User: The target is a helix-turn-helix domain protein from Hyphomicrobiales.

Target sequence: MSVFTKLRVNEPLVTPEQIRAARAWLCWSRNDLSERSGVSPGSIAMYEQGRSVPYDDTLAKLRAAFEAAGIRFHFVGMSGTGISRGFEREGGT

Starting nanobody sequence: QLQLVESGGGLVQAGGSMRLSCAASRNVPFSPWGWHRQAPGKQRELVAKIESGSTDYADSVKGRFTISRDNTKNTVYLQMNSLKVEDTAVYYCAAIDDRAYLRYWGQGTQVTVSS

Predicted complex (target, then binder):
């Protein structure tokens, strides 16, 4: 199955700032994000550093990896404005 | 604001070739680009993309379509060879702005492949 058939072209795009913040919150290296997303560490670094922007499907992979770990991305319209953590607490008090 | 303008569409016989162009209103050297298409009654699909240092294609067009970029003209091309009737669609270019990280679309160009 081609990843191209699953692309959602109307969803907002995660920004370098949101990715850096989410990695920091989860204590993930770029290699950790790469392992979970299937996006190369070089592509992640280039985007975070403002040296290259990956296309829609690549950004969706990054977003999905963070969402699986409990990060939520916030937008006003199509512009990224923040993150939060919505992961259910495990265990009791 | 980024504006994208497609050109080069039209009518072509099956087995033929056509080149689409997409010109950006400003220089976007770090931006990725994609070509999408929408056939009647179908959802819009990504058929080719170009990122820094790489290209990729949908399985349905691999080996027949080639995306390329000319940064001196702020233009991306889609070379379409061995065209089939099922390639008939409106073709849209898109790019992600390298300053605001927003997706922009062209207005589309019709490609019609007749048997």

Advisor: Everything said here about structures and binding comes from computational predictions, not measurements.

User: Numbering each chain sequentially, what does Glu51Tyr in the binder's CDR2 do?

Advisor: Glu51Tyr is predicted to diminish binding. The glutamate lies against target Pro54 and Tyr55, hydrogen-bonding to the Tyr55 backbone and to Thr58. Tyrosine removes a negative charge near target Asp57, but the variant cannot be placed reliably on the target. Losing the glutamate's hydrogen bonds may outweigh any relief from repulsion.

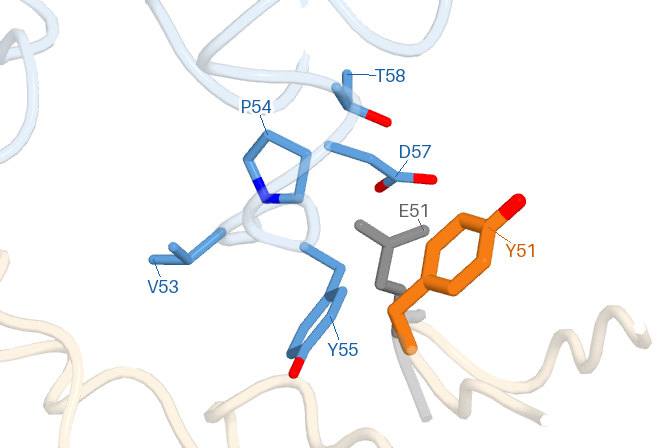
Glu51Tyr is shown with the old side chain in gray, the new one in orange, and target residues including Tyr55, Asp57 and Thr58 in blue. In every panel, a dashed line is a polar contact in that particular model; the discussion ignores those that don't recur across predictions.

User: What about Asp56Tyr, also in the binder's CDR2?

Advisor: This design ranks worse than the start. The aspartate rests against target Phe4. An aromatic ring could in principle suit that neighbor, but no dependable binding arrangement emerges, so the contacts leave the result unexplained.

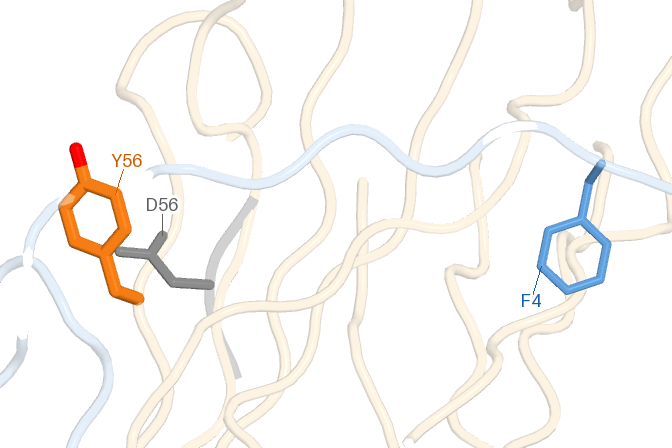
The binder's Asp56Tyr is shown beside target Phe4.

User: And Lys49Leu in the same loop?

Advisor: The calculation disfavors Lys49Leu, so the starting sequence remains the working design. The lysine touches target Phe4, Tyr55 and Asp57, forming a salt bridge with the last. Leucine is uncharged and cannot make that bridge, which may be why the modelled complex becomes uncertain.

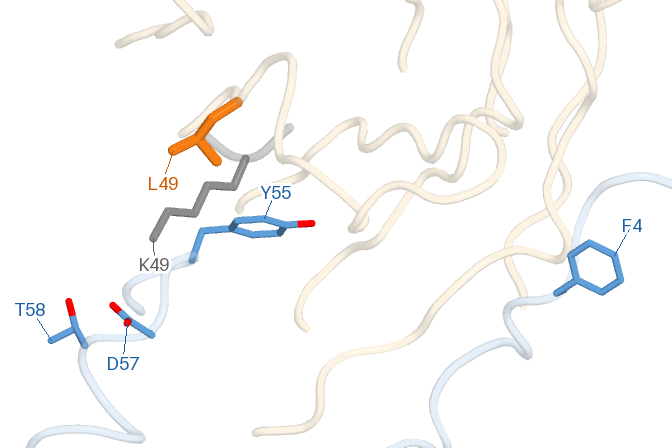
Lys49Leu is shown with target Phe4, Tyr55, Asp57 and Thr58.

User: How does Leu102Tyr in CDR3 fare?

Advisor: Leu102Tyr is predicted to boost binding and enters the working design. Leucine contacts only target Met78, while tyrosine also reaches Asn10, Glu11 and Pro12. Its broad ring and polar tip plausibly suit this mix of nonpolar and polar loop residues.

The binder also shifts. The backbones of its Gly34, Trp35 and Ala94 gain hydrogen bonds to target Tyr55, while its His36 and Glu51 lose theirs to that residue and its Pro32 leaves target Val53. The benefit may come partly from this rearrangement.

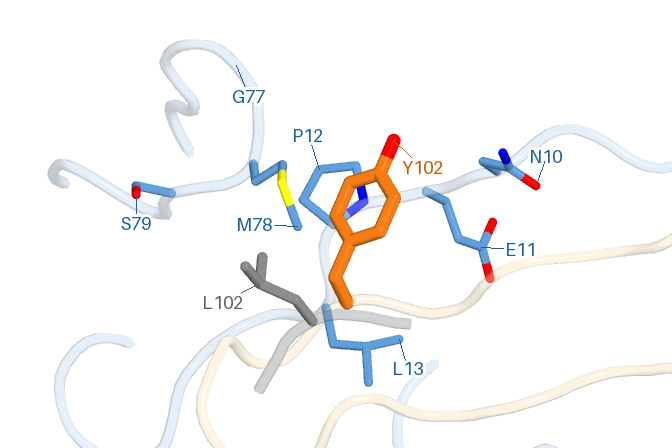
Leu102Tyr is shown with target residues including Asn10, Glu11, Pro12 and Met78.

User: What happens with Trp33Asn in CDR1?

Advisor: It ranks far worse than the working design. The tryptophan only grazes target Tyr55, yet with asparagine the binder has no reliable placement. So slight a contact does not explain the loss. Perhaps the large ring supports the shape of the binder's own loop.

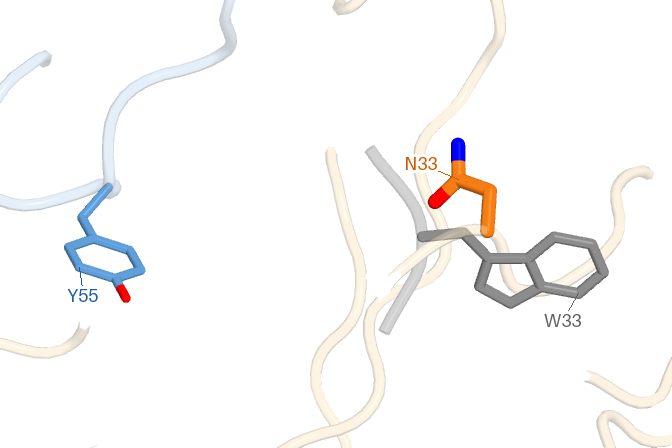
Trp33Asn is shown near target Tyr55.

User: What does Ala100Ile in CDR3 do?

Advisor: Ala100Ile is strongly favored by the calculation and joins Leu102Tyr in the working design. Alanine and isoleucine both make only marginal contact with target Met78, and binder Asp98 draws back from target Val53, so the contacts do not account for the gain. One possibility is that the branched side chain steadies CDR3 in a useful shape.

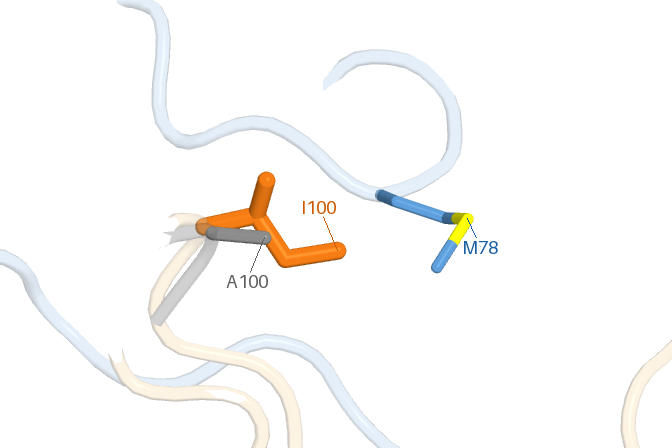
Ala100Ile is shown near target Met78.

User: How about Ile96Met, earlier in CDR3?

Advisor: Ile96Met is expected to hurt considerably. The isoleucine sits against a hydrophobic patch formed by target Leu13, Val53 and Tyr55. Methionine is also nonpolar, but it is longer and more flexible, and it yields no convincing complex. This suggests that shape matters here as well as hydrophobicity.

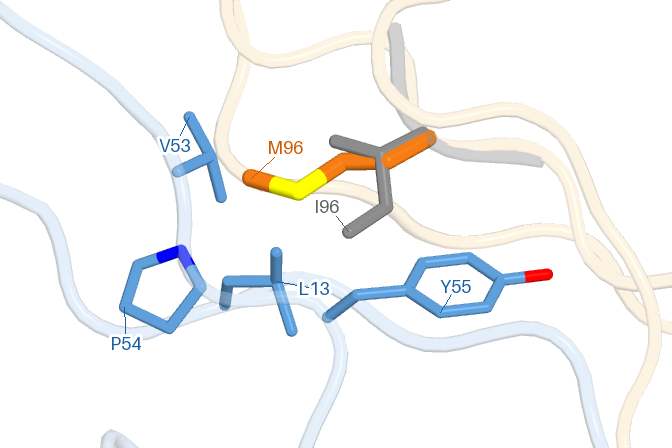
Ile96Met is laid onto the earlier design's pose, beside target Leu13, Val53, Pro54 and Tyr55.

User: And Pro32Phe in CDR1?

Advisor: The design ranks far worse. Proline touches target Tyr55, and phenylalanine keeps that contact while adding Val53. Binder Tyr104 also meets target Met78. However, the binder's Trp35 backbone loses its hydrogen bond to target Tyr55, and binder Trp105 leaves target Val9. The added bulk, or the loss of proline's rigidity, may disturb the surrounding fit.

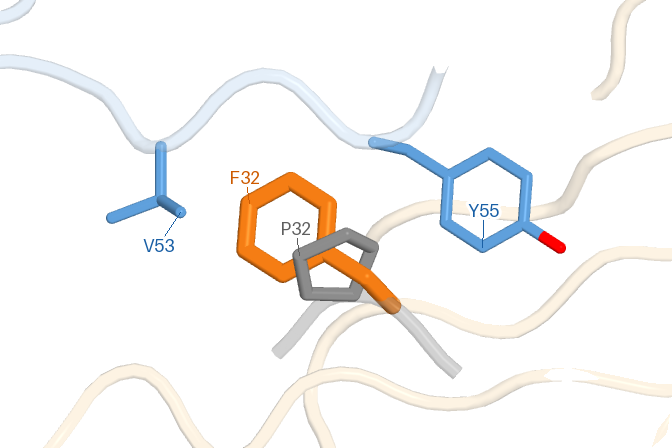
Pro32Phe is shown with target Val53 and Tyr55.

User: What comes of Gly34Met in that loop?

Advisor: Gly34Met is predicted to diminish binding sharply. Glycine's backbone hydrogen-bonds to target Tyr55, whereas methionine simply leans against that residue. Binder Trp35 also loses its backbone hydrogen bond to the tyrosine, and binder Pro32 and His36 lose contact with it. The new side chain probably takes up room that the target's ring needs.

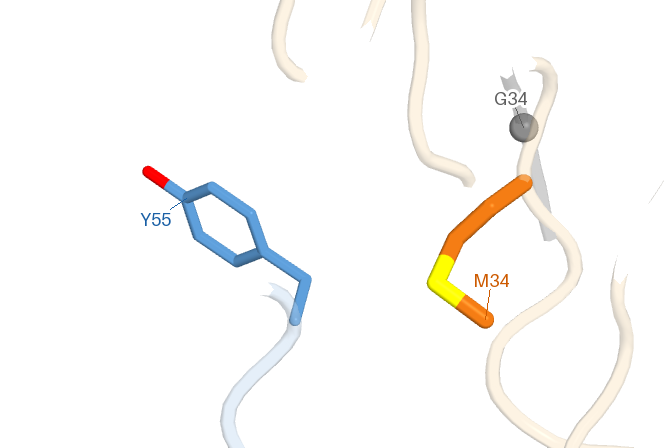
Gly34Met is shown beside target Tyr55.

User: What is the prediction for Asp98Val in CDR3?

Advisor: The calculation strongly disfavors it. Aspartate only brushes target Val53, while valine makes fuller nonpolar contact, and binder Arg103 gains a hydrogen bond to the backbone of target Asp56. Against that, the bond between the binder's Trp35 backbone and target Tyr55 disappears. That loss may contribute, though the contacts do not clearly explain so large a penalty.

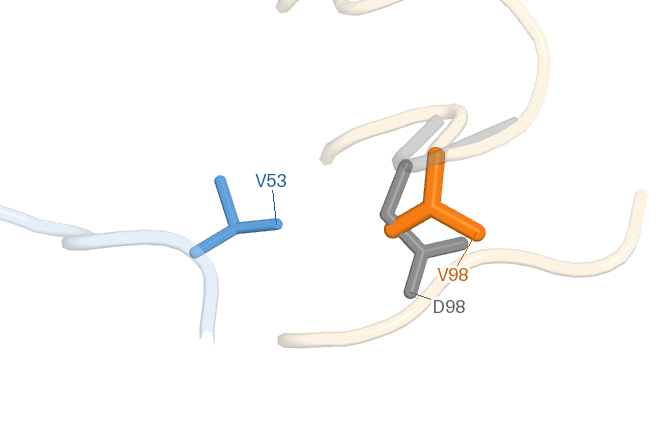
Asp98Val is shown beside target Val53.

User: Returning to binder position 96, what about Ile96Trp?

Advisor: Ile96Trp ranks far worse. Where isoleucine nestles among target Leu13, Val53 and Tyr55, tryptophan leaves the binder's position unresolved. Taken with the methionine result, this suggests that the patch prefers a compact, branched side chain to a longer or bulkier one.

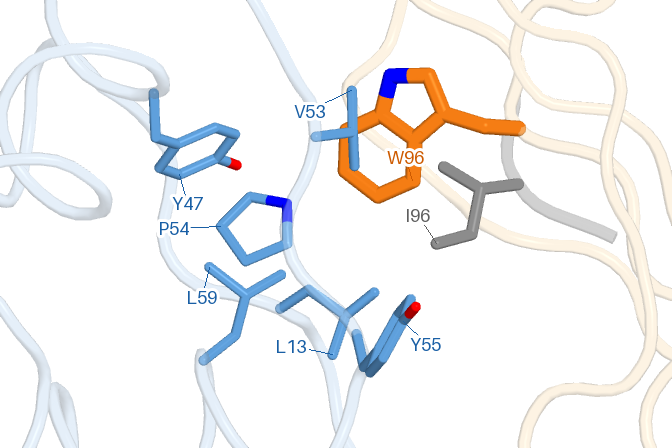
Ile96Trp is shown with target residues including Leu13, Tyr47, Val53 and Tyr55.

User: How does Tyr102His in CDR3 compare with the working design?

Advisor: It is expected to hurt a great deal. Histidine keeps contact with target Asn10 and Met78 but gives up Glu11 and Pro12, and the binder moves. Interactions appear elsewhere, including a hydrogen bond from binder His36 to target Tyr55, but the backbone bonds from binder Arg103 to target Glu11 and from binder Trp35 to target Tyr55 are lost. The smaller, more polar ring seems unable to cover the same surface.

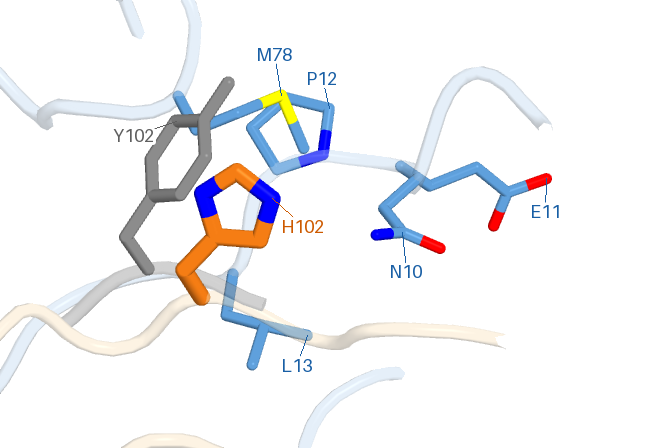
Tyr102His is shown with target Asn10, Glu11, Pro12, Leu13 and Met78.

User: And Tyr102Leu, which restores the original residue?

Advisor: With Ile100 still in the binder, this reversal is strongly disfavored by the calculation. Like histidine, leucine touches target Asn10 and Met78 but misses Glu11 and Pro12. In the binder's framework, Arg44 and Tyr92 part from target Arg8, and the backbone of binder Trp105 loses its hydrogen bond to target Asn10. Tyrosine may help hold this whole stretch of the target against the binder.

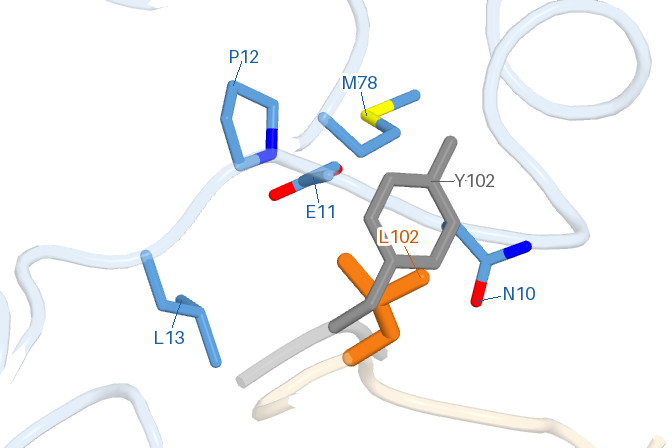
Tyr102Leu is shown beside target Asn10 through Leu13 and Met78.

User: What does Pro32Leu do in CDR1?

Advisor: Pro32Leu ranks worse. Leucine contacts target Val53 in place of Tyr55. Binder His36 and Arg103 gain hydrogen bonds to target Tyr55, but the backbones of binder Trp35 and Ala94 lose theirs. Both leucine and phenylalanine disrupt the Trp35 bond, so proline may preserve the local shape that receives the tyrosine.

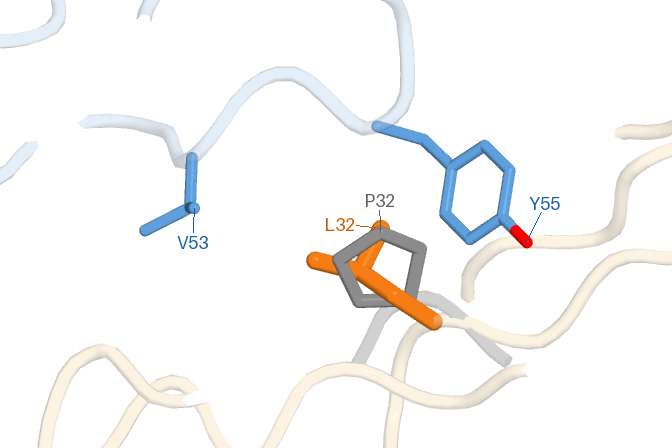
Pro32Leu is shown with target Val53 and Tyr55.

User: What about Arg103Tyr in CDR3?

Advisor: This substitution is predicted to diminish binding greatly. Arginine lies against target Glu11 and Leu13, making both a salt bridge and a backbone-to-backbone hydrogen bond with Glu11. Tyrosine retains the backbone bond and the Leu13 contact, and in a shifted arrangement it touches target Tyr55 and hydrogen-bonds to its backbone. Those additions apparently cannot make up for the missing charge pair.

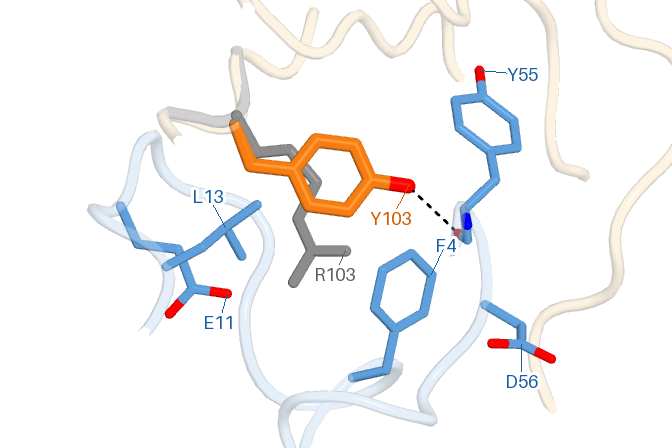
Arg103Tyr is shown with target residues including Glu11, Leu13 and Tyr55.

User: How does the neighboring substitution Tyr102Arg fare?

Advisor: It ranks far worse. Arginine keeps only target Met78, losing Asn10, Glu11 and Pro12, and forms no salt bridge with Glu11 despite its charge. The binder repositions, and its Phe30 regains the starting contacts with target Arg51 and Val53, while its Gly34 and Trp35 lose their backbone bonds to target Tyr55. Arginine, histidine and leucine all miss target Glu11 and Pro12, which points to tyrosine's coverage there as its advantage.

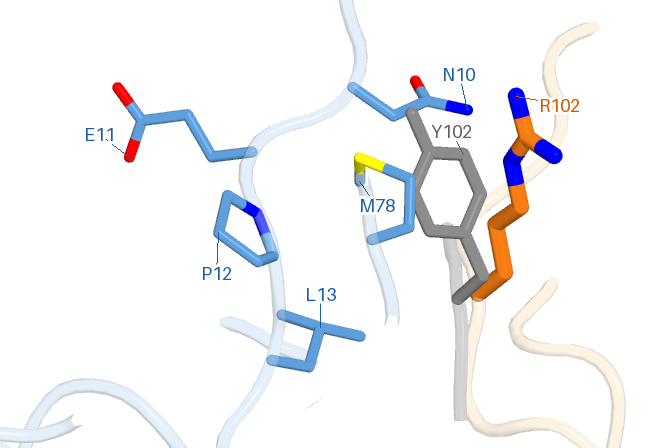
Tyr102Arg is shown with target Asn10, Glu11, Pro12, Leu13 and Met78.

User: What happens with Gly34Ala in CDR1?

Advisor: Gly34Ala is expected to hurt substantially. Alanine touches target Tyr55, but the backbone hydrogen bonds to that residue from binder positions 34, 35 and 94 all vanish. A new bond to it from binder His36 does not appear to compensate. As with methionine, crowding is a likely cause, and even a methyl group seems too much.

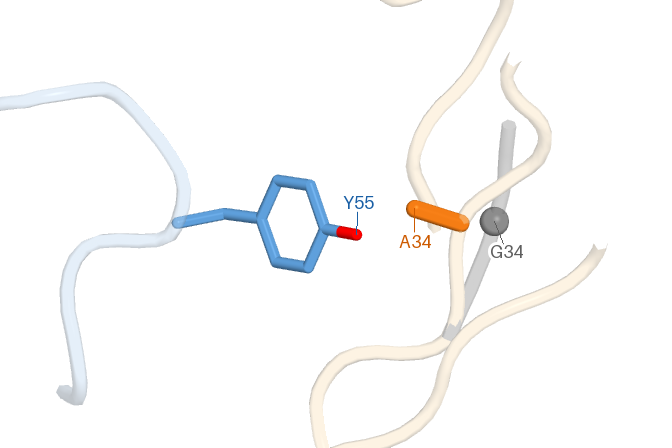
Gly34Ala is shown beside target Tyr55.

User: And Arg103Gly in CDR3?

Advisor: The calculation strongly disfavors Arg103Gly. The backbone hydrogen bond with target Glu11 survives, but the salt bridge and the packing against target Glu11 and Leu13 are gone. Glycine and tyrosine both keep that backbone bond and both rank far worse, so arginine's side chain, probably including its charge, seems to matter.

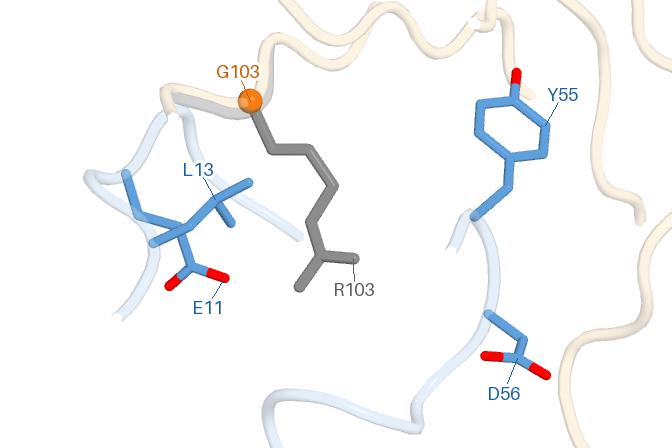
Arg103Gly is shown with target Glu11, Leu13, Tyr55 and Asp56.

User: Which design ranks best overall?

Advisor: The design carrying Leu102Tyr and Ala100Ile does. It ranks far better than the start, and its interface is predicted with moderate confidence.

Final sequence: QLQLVESGGGLVQAGGSMRLSCAASRNVPFSPWGWHRQAPGKQRELVAKIESGSTDYADSVKGRFTISRDNTKNTVYLQMNSLKVEDTAVYYCAAIDDRIYYRYWGQGTQVTVSS

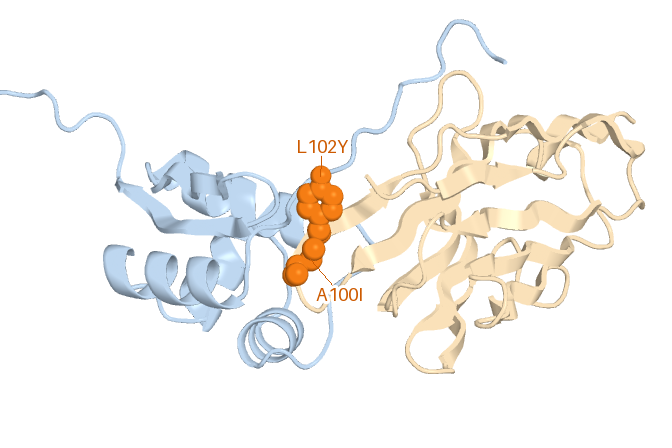
The final complex is shown with the target in pale blue, the binder in pale orange, and the side chains from Ala100Ile and Leu102Tyr as orange spheres.

User: What does this target want from a binder?

Advisor: The predictions favor a close fit around target Tyr55, with hydrogen bonds from the backbones of binder Gly34, Trp35 and Ala94. Among the residues tried, they prefer glycine at binder position 34, rigid proline at 32, and compact, branched isoleucine at 96 against target Leu13, Val53 and Tyr55.

They also favor CDR3 running along the target loop from Asn10 to Leu13. Binder Tyr101 and Arg103 pair with that loop's backbone, a broad tyrosine ring at binder position 102 spans target Asn10, Glu11, Pro12 and Met78, and the positive Arg103 side chain meets target Glu11. The binder's Ile100 and Trp33 are preferred despite little direct contact, possibly because they support loop shape. In its CDR2, Lys49, Glu51 and Asp56 each outrank the one alternative tried in the starting design.

The predictions argue against adding bulk around target Tyr55, uncovering target Glu11 and Pro12, or removing the salt bridge at binder position 103. Several disfavored designs gain side-chain contacts while losing backbone hydrogen bonds, so a new contact is best judged alongside what it displaces.